# Variants of a minibinder against the phosphotransferase component Crr

The target was the glucose-specific phosphotransferase enzyme IIA component Crr from Bacillota.

Target sequence: MFNIFKKKKYVDIYSPINGRLLKIEDVPDPVFSQKMVGDGVALEPTEGIVYSPVNGTLIQLFPTKHALGIKTEEGLEILIHIGMDTVEMKGNGFESFVSEGEKVKVGDKLIKFDMELVKKEHPLTSPIIITNMDIVDKIVKEPDGEEVKAGNTKVMRVYLK

Starting binder sequence: MEGLTKEELRIIAAAAKRARGEYLEELPKATESLGRFEVIQKIIDSHSLEKKARRRIRELEAQ

Folding the sequences together gives this model.
Amino acid sequence: MFNIFKKKKYVDIYSPINGRLLKIEDVPDPVFSQKMVGDGVALEPTEGIVYSPVNGTLIQLFPTKHALGIKTEEGLEILIHIGMDTVEMKGNGFESFVSEGEKVKVGDKLIKFDMELVKKEHPLTSPIIITNMDIVDKIVKEPDGEEVKAGNTKVMRVYLK
Amino acid sequence: MEGLTKEELRIIAAAAKRARGEYLEELPKATESLGRFEVIQKIIDSHSLEKKARRRIRELEAQ
């Protein structure tokens, strides 16, 4: 009964990458697929550009630019990891358009990556992870297999506790 | 990984697995955003290192 009067707070997460939506369980790396670092979805890219999935602040850009973290005003923390084992590329093929501490909006260009270079030795599968699940009530995920457009297609709705 | 023996690679893989376990224990204690991402980076990197070492062992065993 009390829940019928409680305002549900949520954050919508848009696709950061043009491509196809995958279930997190289908990522070929157990750190992600077993949700060791959080729950989420993944993208199989068709274009080598990462856009912001939320309005927030870029709180970490990994030195090799293969991954980044964004924090929303609501406190939700999102990791975008481009490809599998791409830290091994040591930044080759990755270019950033933003700096740590910068405010970002849905659809802002963040990183360009060379898909042909990456896929020579690395799967392109790119997880999008909520890393602070302790503030999350539930996640409503879109069905996998859909083609998604960066900055336009919602892929998750994250309800906060 | 080139130039390492199978035994050296096994040592690296075991050390990486142990480090990942320790970082996974740290993760729930990381209450600040920057600290959390740093621990997550360590989990990802240590897992990548273990996977690379074990892959190299399999390559050597197939020769």

All structures and effects on binding were computed, not measured.

## 1. Ile40His

With Ile40His in the starting binder, the complex was predicted to be less stable. Ile40, in the binder's second helix, had packed against target Val37 and Thr131. Histidine kept both contacts and added a hydrogen bond to the Val37 backbone, while binder Arg36 lost its contact with Thr131. The added bond presumably did not repay the cost of placing a polar ring where an aliphatic side chain had fitted.

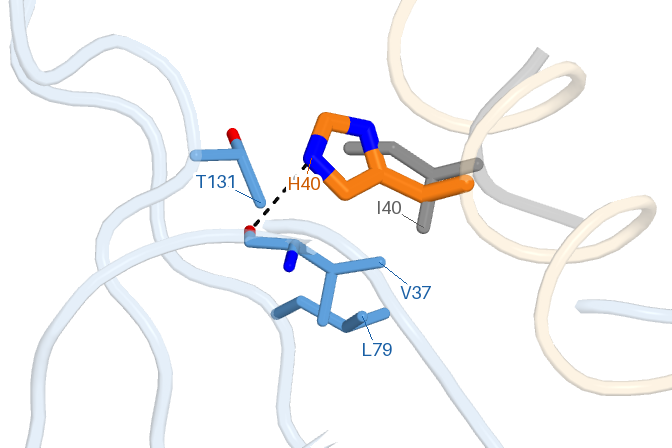
Ile40His with target Val37, Leu79 and Thr131, showing the old side chain in gray, the new one in orange and target residues in blue. Here and below, any dashes link polar atoms that lie close in one sampled model; a bond that most other predictions lack is treated as absent in the text.

## 2. Arg36Leu

Arg36Leu appeared to impair predicted binding relative to the starting design, still the running best. Arg36, in helix 2, had formed a salt bridge with target Glu77 and rested against Thr131 and Asn132. Leucine could not be placed reliably, so its contacts were unknown, but a short, neutral side chain could not have preserved the charge pair.

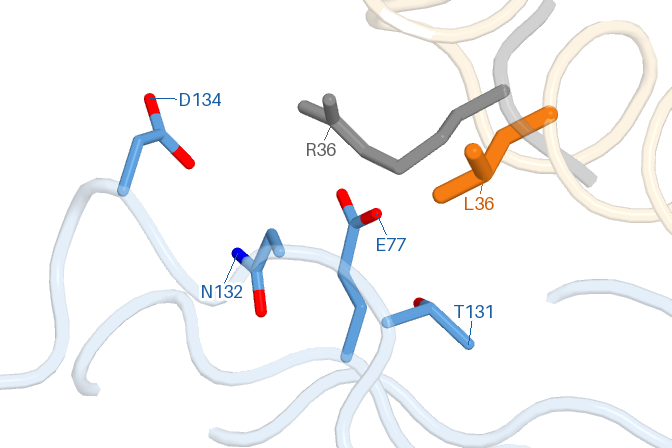
Arg36Leu with target Glu77, Thr131, Asn132 and Asp134.

## 3. Arg36Met

For Arg36Met, the prediction was a probable loss of affinity. Methionine still reached target Thr131 but gave up Asn132 and the salt bridge to Glu77. Elsewhere, binder Phe37 gained contact with target Phe62, binder Lys52 paired with target Glu88, and binder Lys51 lost its bridge to target Asp29. Both nonpolar replacements of Arg36 thus ranked lower, suggesting that its positive charge mattered.

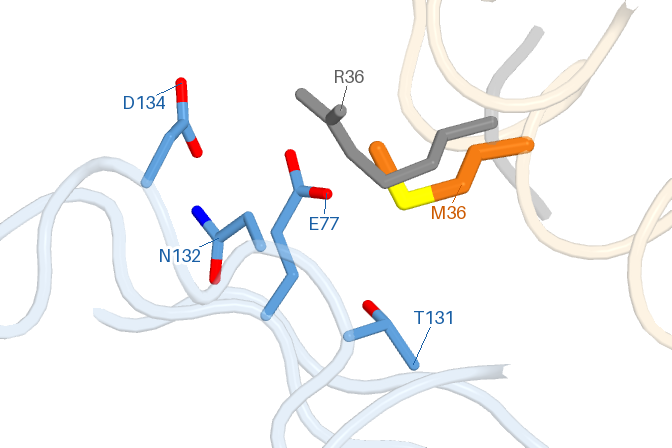
Arg36Met beside target Glu77, Thr131, Asn132 and Asp134.

## 4. Ile43Met

When Ile43Met was modeled, the stability of the complex was essentially unaffected. Ile43, in helix 2, had touched target Val37, and the longer methionine also reached Val31 and Met36. As in design 3, binder Lys52 gained a salt bridge to target Glu88 while binder Lys51 lost its own to target Asp29. The wider nonpolar contact brought no clear advantage, and the mutation was not retained.

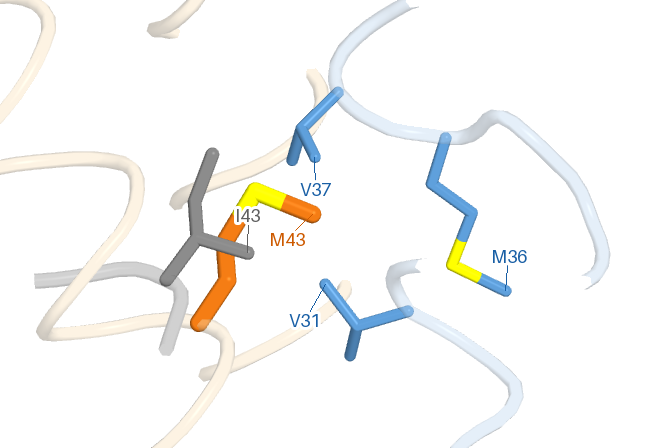
Ile43Met with target Val31, Met36 and Val37.

## 5. Ser33Ala/Phe37Val/Ile44Val

A binder carrying Ser33Ala/Phe37Val/Ile44Val was expected to form a less stable complex than the running best. All three mutations shortened side chains in helix 2. Ala33 exchanged hydrogen bonds to target Lys71 and Glu77 for packing against Ile59 and Glu77. Phe37 had occupied a site lined by target Ile59, Gln60, Gly69, Glu77, Ile78 and Leu79, whereas valine met only Gln60 and Phe62. Val44 kept target Phe32 but lost His81, and the bridge from binder Lys51 to target Asp29 also disappeared. Poorer filling of the interface was a plausible cause, although no single mutation could be blamed.

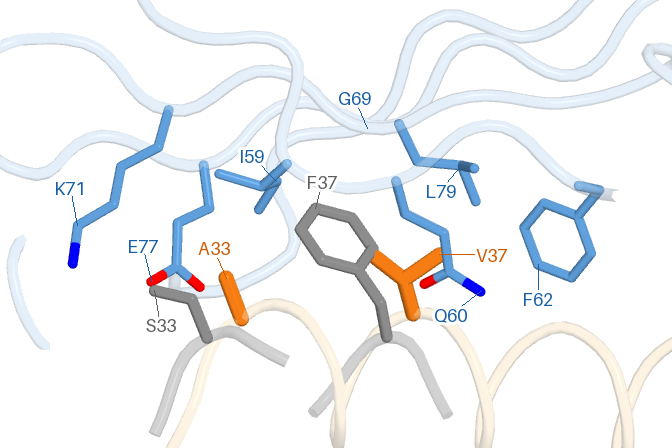
Phe37Val and Ser33Ala with target Ile59, Gln60, Phe62, Gly69, Lys71, Glu77 and Leu79.

## 6. Glu38Asn/Ile40Gln/Lys51Arg

Glu38Asn/Ile40Gln/Lys51Arg appeared to impair computed binding severely. In helix 2 of the running best, Glu38 only grazed target Gln60, Ile40 lay against target Val37 and Thr131, and Lys51 bridged target Asp29 and Asp85. The positions of all three new side chains were uncertain, so contacts could not explain the result. A penalty for polarity at position 40 would agree with design 1, but was not isolated here.

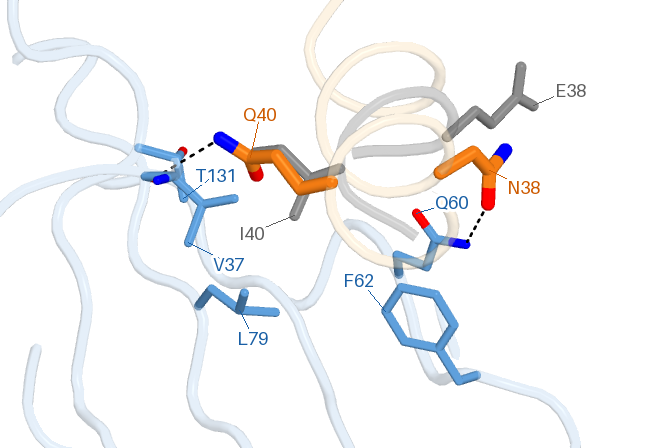
Ile40Gln and Glu38Asn with target Val37, Gln60, Phe62, Leu79 and Thr131.

## 7. Leu24Pro/Ile43Arg/His47Phe

The calculations on Leu24Pro/Ile43Arg/His47Phe pointed to a loss of affinity. Leu24, in helix 1, had covered target Met36, whereas proline, which tends to disrupt helices, made no persistent contact. In helix 2, Arg43 kept target Val37, added Val31 and Met36, and hydrogen-bonded to the Met36 backbone. Phe47 kept target Val31 and reached Met36, but lost Pro30 and the hydrogen bond to Asp29.

Binder Leu27 also gained target Gly38 and Met133, binder Pro28 gained target Val37, and binder Ser33 lost its bond to target Glu77. These scattered changes suggested a shifted fit that could not be assigned to one mutation.

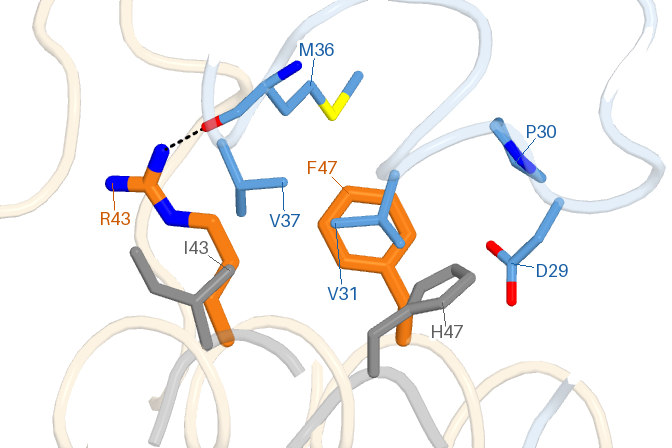
His47Phe and Ile43Arg with target Asp29, Pro30, Val31, Met36 and Val37.

## 8. Leu34Ile/Phe37Met/Ile44Lys

When Leu34Ile/Phe37Met/Ile44Lys was modeled, the complex was strongly destabilized. Leu34 had made only marginal contact with target Ile59 and Gln60, but its helix 2 neighbors Phe37 and Ile44 had been well packed. None of the replacements had a dependable modeled position. Removing the aromatic ring, or bringing a charge against target Phe32 and His81, could have contributed. The starting design remained the running best.

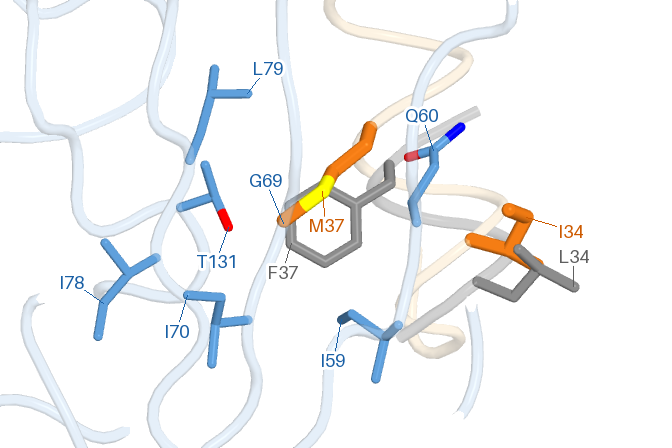
Phe37Met and Leu34Ile with target Ile59, Gln60, Gly69, Ile70, Ile78, Leu79 and Thr131.

## 9. Ser48Thr

Once the binder acquired Ser48Thr, the complex was predicted to be more stable. Ser48, in helix 2, had hydrogen-bonded to target Asp85 and Glu88. Threonine kept the bond to Asp85, lost the one to Glu88 and packed against both residues. Its extra methyl group probably gave a closer fit while leaving a hydroxyl available to the acidic surface. This design became the running best.

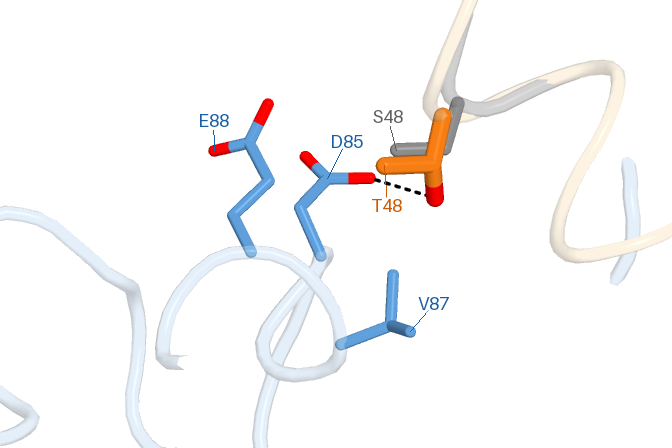
Ser48Thr with target Asp85, Val87 and Glu88.

## 10. Lys52Asn

Lys52Asn, added to the Ser48Thr design, appeared to weaken predicted binding greatly. Lys52, a helical turn beyond Thr48, had only brushed target Glu88, and asparagine formed a hydrogen bond to it. Direct contacts therefore did not account for the loss. One possibility was that lysine's charge attracted target Asp85 and Glu88 from a distance, which a neutral amide could not do.

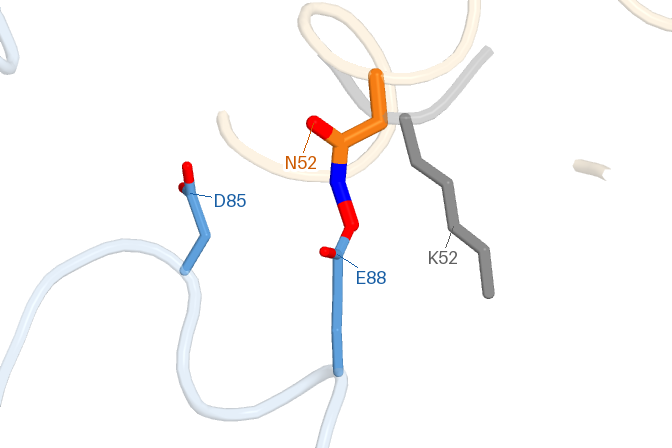
Lys52Asn with target Asp85 and Glu88.

## 11. Phe37Tyr

For Phe37Tyr, a large loss of affinity was predicted against the running best. Tyrosine retained packing on target Ile59, Gly69, Glu77 and Leu79 and added Gln60, while a backbone hydrogen bond replaced the packing on Ile78. Binder Ile43 lost a contact with target Val31 that was present in the running best. The site seemed to tolerate the hydroxyl poorly, perhaps because it crowded the ring or was costly to remove from water.

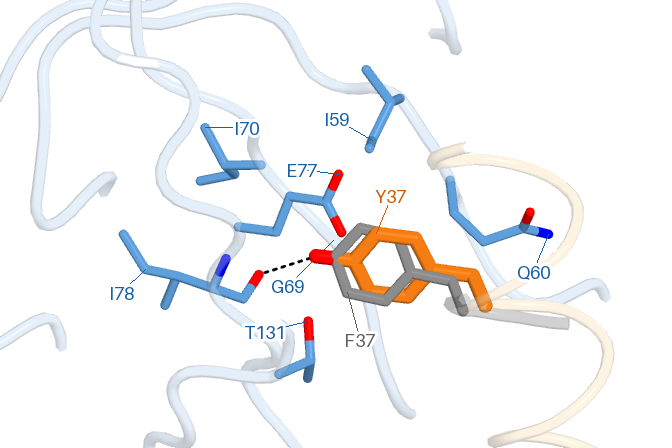
Phe37Tyr among target Ile59, Gln60, Gly69, Ile70, Glu77, Ile78 and Thr131.

## 12. Ile40Lys

When Ile40Lys was modeled, the complex was greatly destabilized. Lysine preserved packing against target Val37 and Thr131 and hydrogen-bonded to both backbones, and binder Gln41 gained a bond to target His66. However, binder Arg36 lost target Thr131, and binder Ile43 lost target Val31. As with histidine, new hydrogen bonds apparently failed to offset a polar group in a site suited to isoleucine. Only Ser48Thr was carried forward.

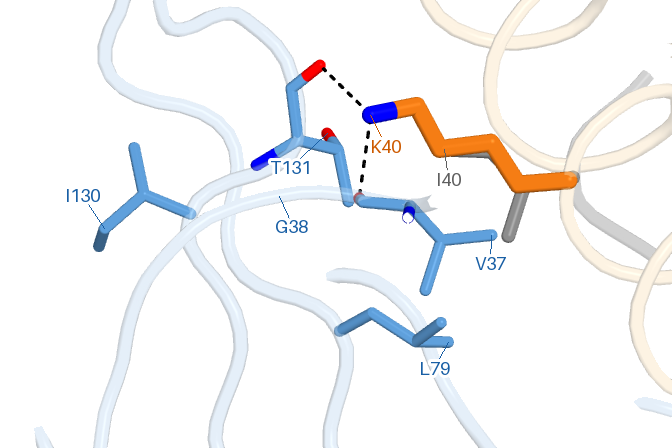
Ile40Lys with target Val37, Gly38, Leu79, Ile130 and Thr131.

## 13. Gln41Arg

With Gln41Arg added, the complex was expected to be more stable. In the running best, Gln41 of helix 2 lay against target Phe62, and arginine did the same, so the gain was not explained by a new partner. The longer side chain and flat, cationic guanidinium group may have suited the aromatic ring better. Gln41Arg/Ser48Thr became the running best.

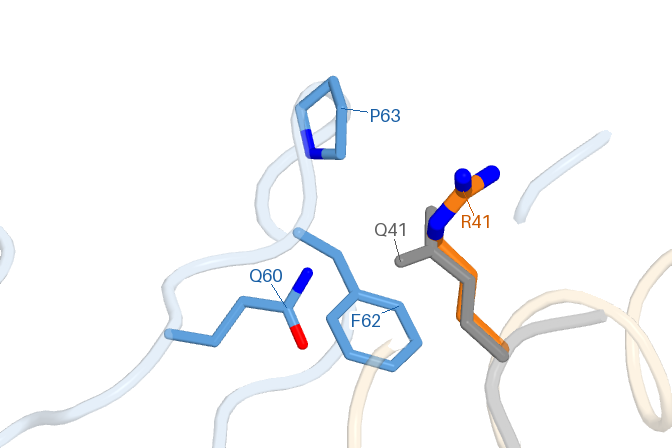
Gln41Arg with target Gln60, Phe62 and Pro63.

## 14. Glu38Asp

Glu38Asp appeared to have no real effect on predicted binding. In the running best, Glu38 hydrogen-bonded to target Gln60, which the shorter aspartate scarcely reached. The charge was conserved, and the lost bond seemed to contribute little. The mutation was not kept.

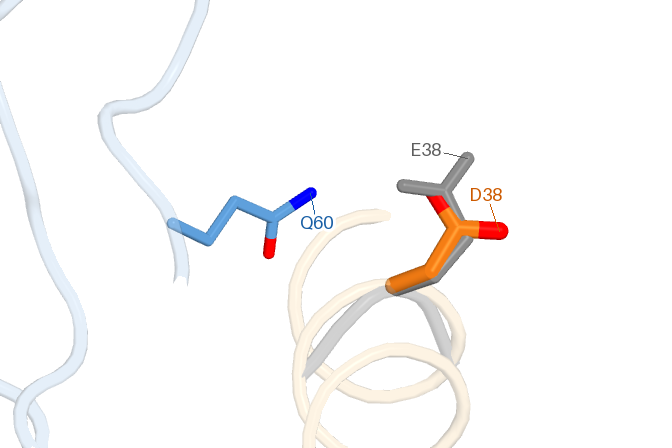
Glu38Asp beside target Gln60.

## 15. Arg20Phe/Leu34His/Glu38Arg

The prediction for Arg20Phe/Leu34His/Glu38Arg was a gain in affinity. Arg20, in helix 1, had made no lasting contact, whereas phenylalanine settled against the nonpolar side chains of target Val31 and Met36. His34 kept leucine's contact with target Ile59 but not Gln60. At position 38, a backbone hydrogen bond to target Gln60 replaced the glutamate's bond, and binder Ile43 lost target Val31.

The hydrophobic packing of Phe20 was a reasonable explanation, but the mutations were not tested separately. All three entered the running best.

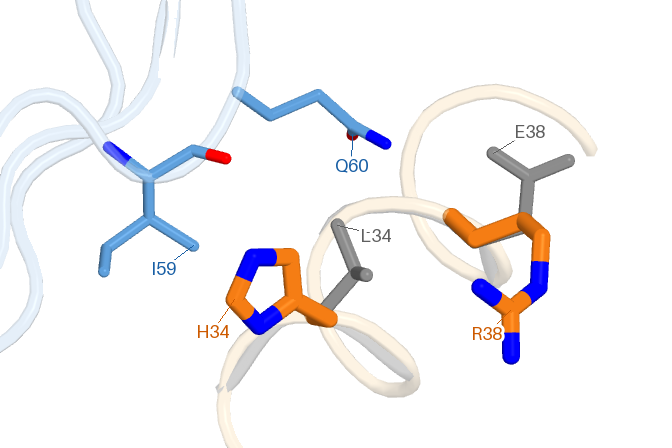
Leu34His and Glu38Arg with target Ile59 and Gln60.

## 16. Ile44Trp

When Ile44Trp was modeled, the complex was strongly destabilized relative to design 15. Tryptophan kept target Phe32 and His81 and extended to Asp29 and Val31, and binder His47 gained packing on target Asp29. Further along the helix, however, binder Phe37 lost target Ile78, binder Arg38 lost its backbone bond to target Gln60, and binder Ile40 lost target Val37. The bulky indole probably pushed helix 2 out of register, and the mutation was not retained.

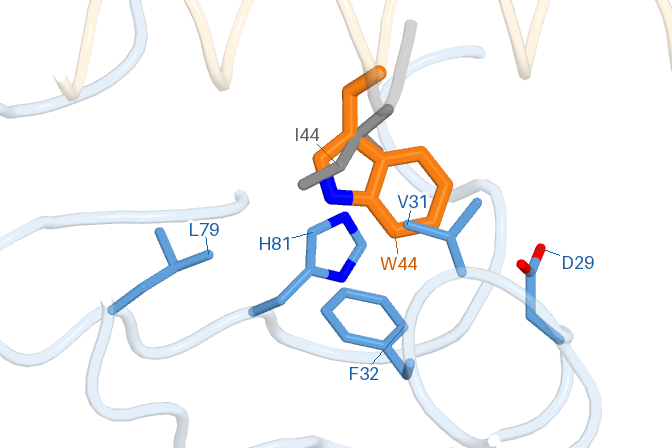
Ile44Trp with target Asp29, Val31, Phe32, Leu79 and His81.

## Overall best design and target preferences

Design 15, carrying Arg20Phe/Leu34His/Glu38Arg/Gln41Arg/Ser48Thr, was the overall best and was predicted to bind far better than the starting design.

Final binder sequence: MEGLTKEELRIIAAAAKRAFGEYLEELPKATESHGRFRVIRKIIDSHTLEKKARRRIRELEAQ

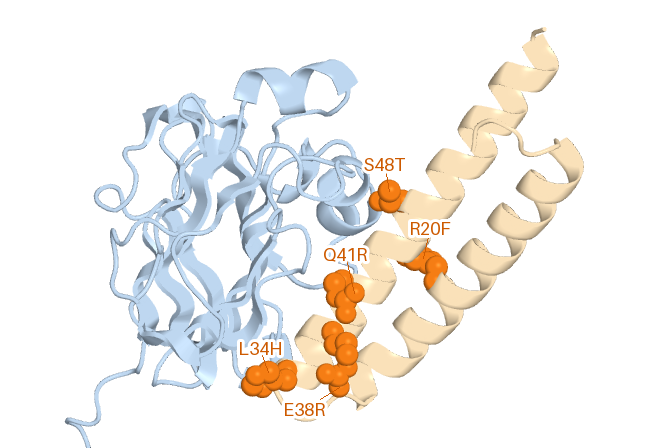
The final complex, with the target in pale blue, the binder in pale orange and side chains that differ from the start as orange spheres.

The predictions favored a closely fitted nonpolar core on helix 2: Phe37 in the site around target Ile59, Gly69 and Leu79, Ile40 against target Val37 and Thr131, and Ile44 against target Phe32 and His81. Alongside it, binder Phe20, Leu24, Leu27 and Ile43 covered the hydrophobic patch of target Val31, Met36 and Val37, with methionine also tolerated at position 43.

At both ends of this core, the favored side chains complemented acidic target residues. Binder Ser33 and Arg36 engaged target Glu77, while binder His47, Thr48 and Lys51 faced target Asp29, Asp85 and Glu88. Single mutations supported positive charges at binder positions 36 and 52, threonine over serine at 48, and arginine over glutamine at 41, beside target Phe62.

The predictions disfavored polar side chains at position 40, a ring hydroxyl at 37, tryptophan's bulk at 44 and the neutral replacements tried at 36 and 52. Several of these added hydrogen bonds or packing and still ranked lower, suggesting that side-chain size, polarity and charge mattered more to this target than additional contacts.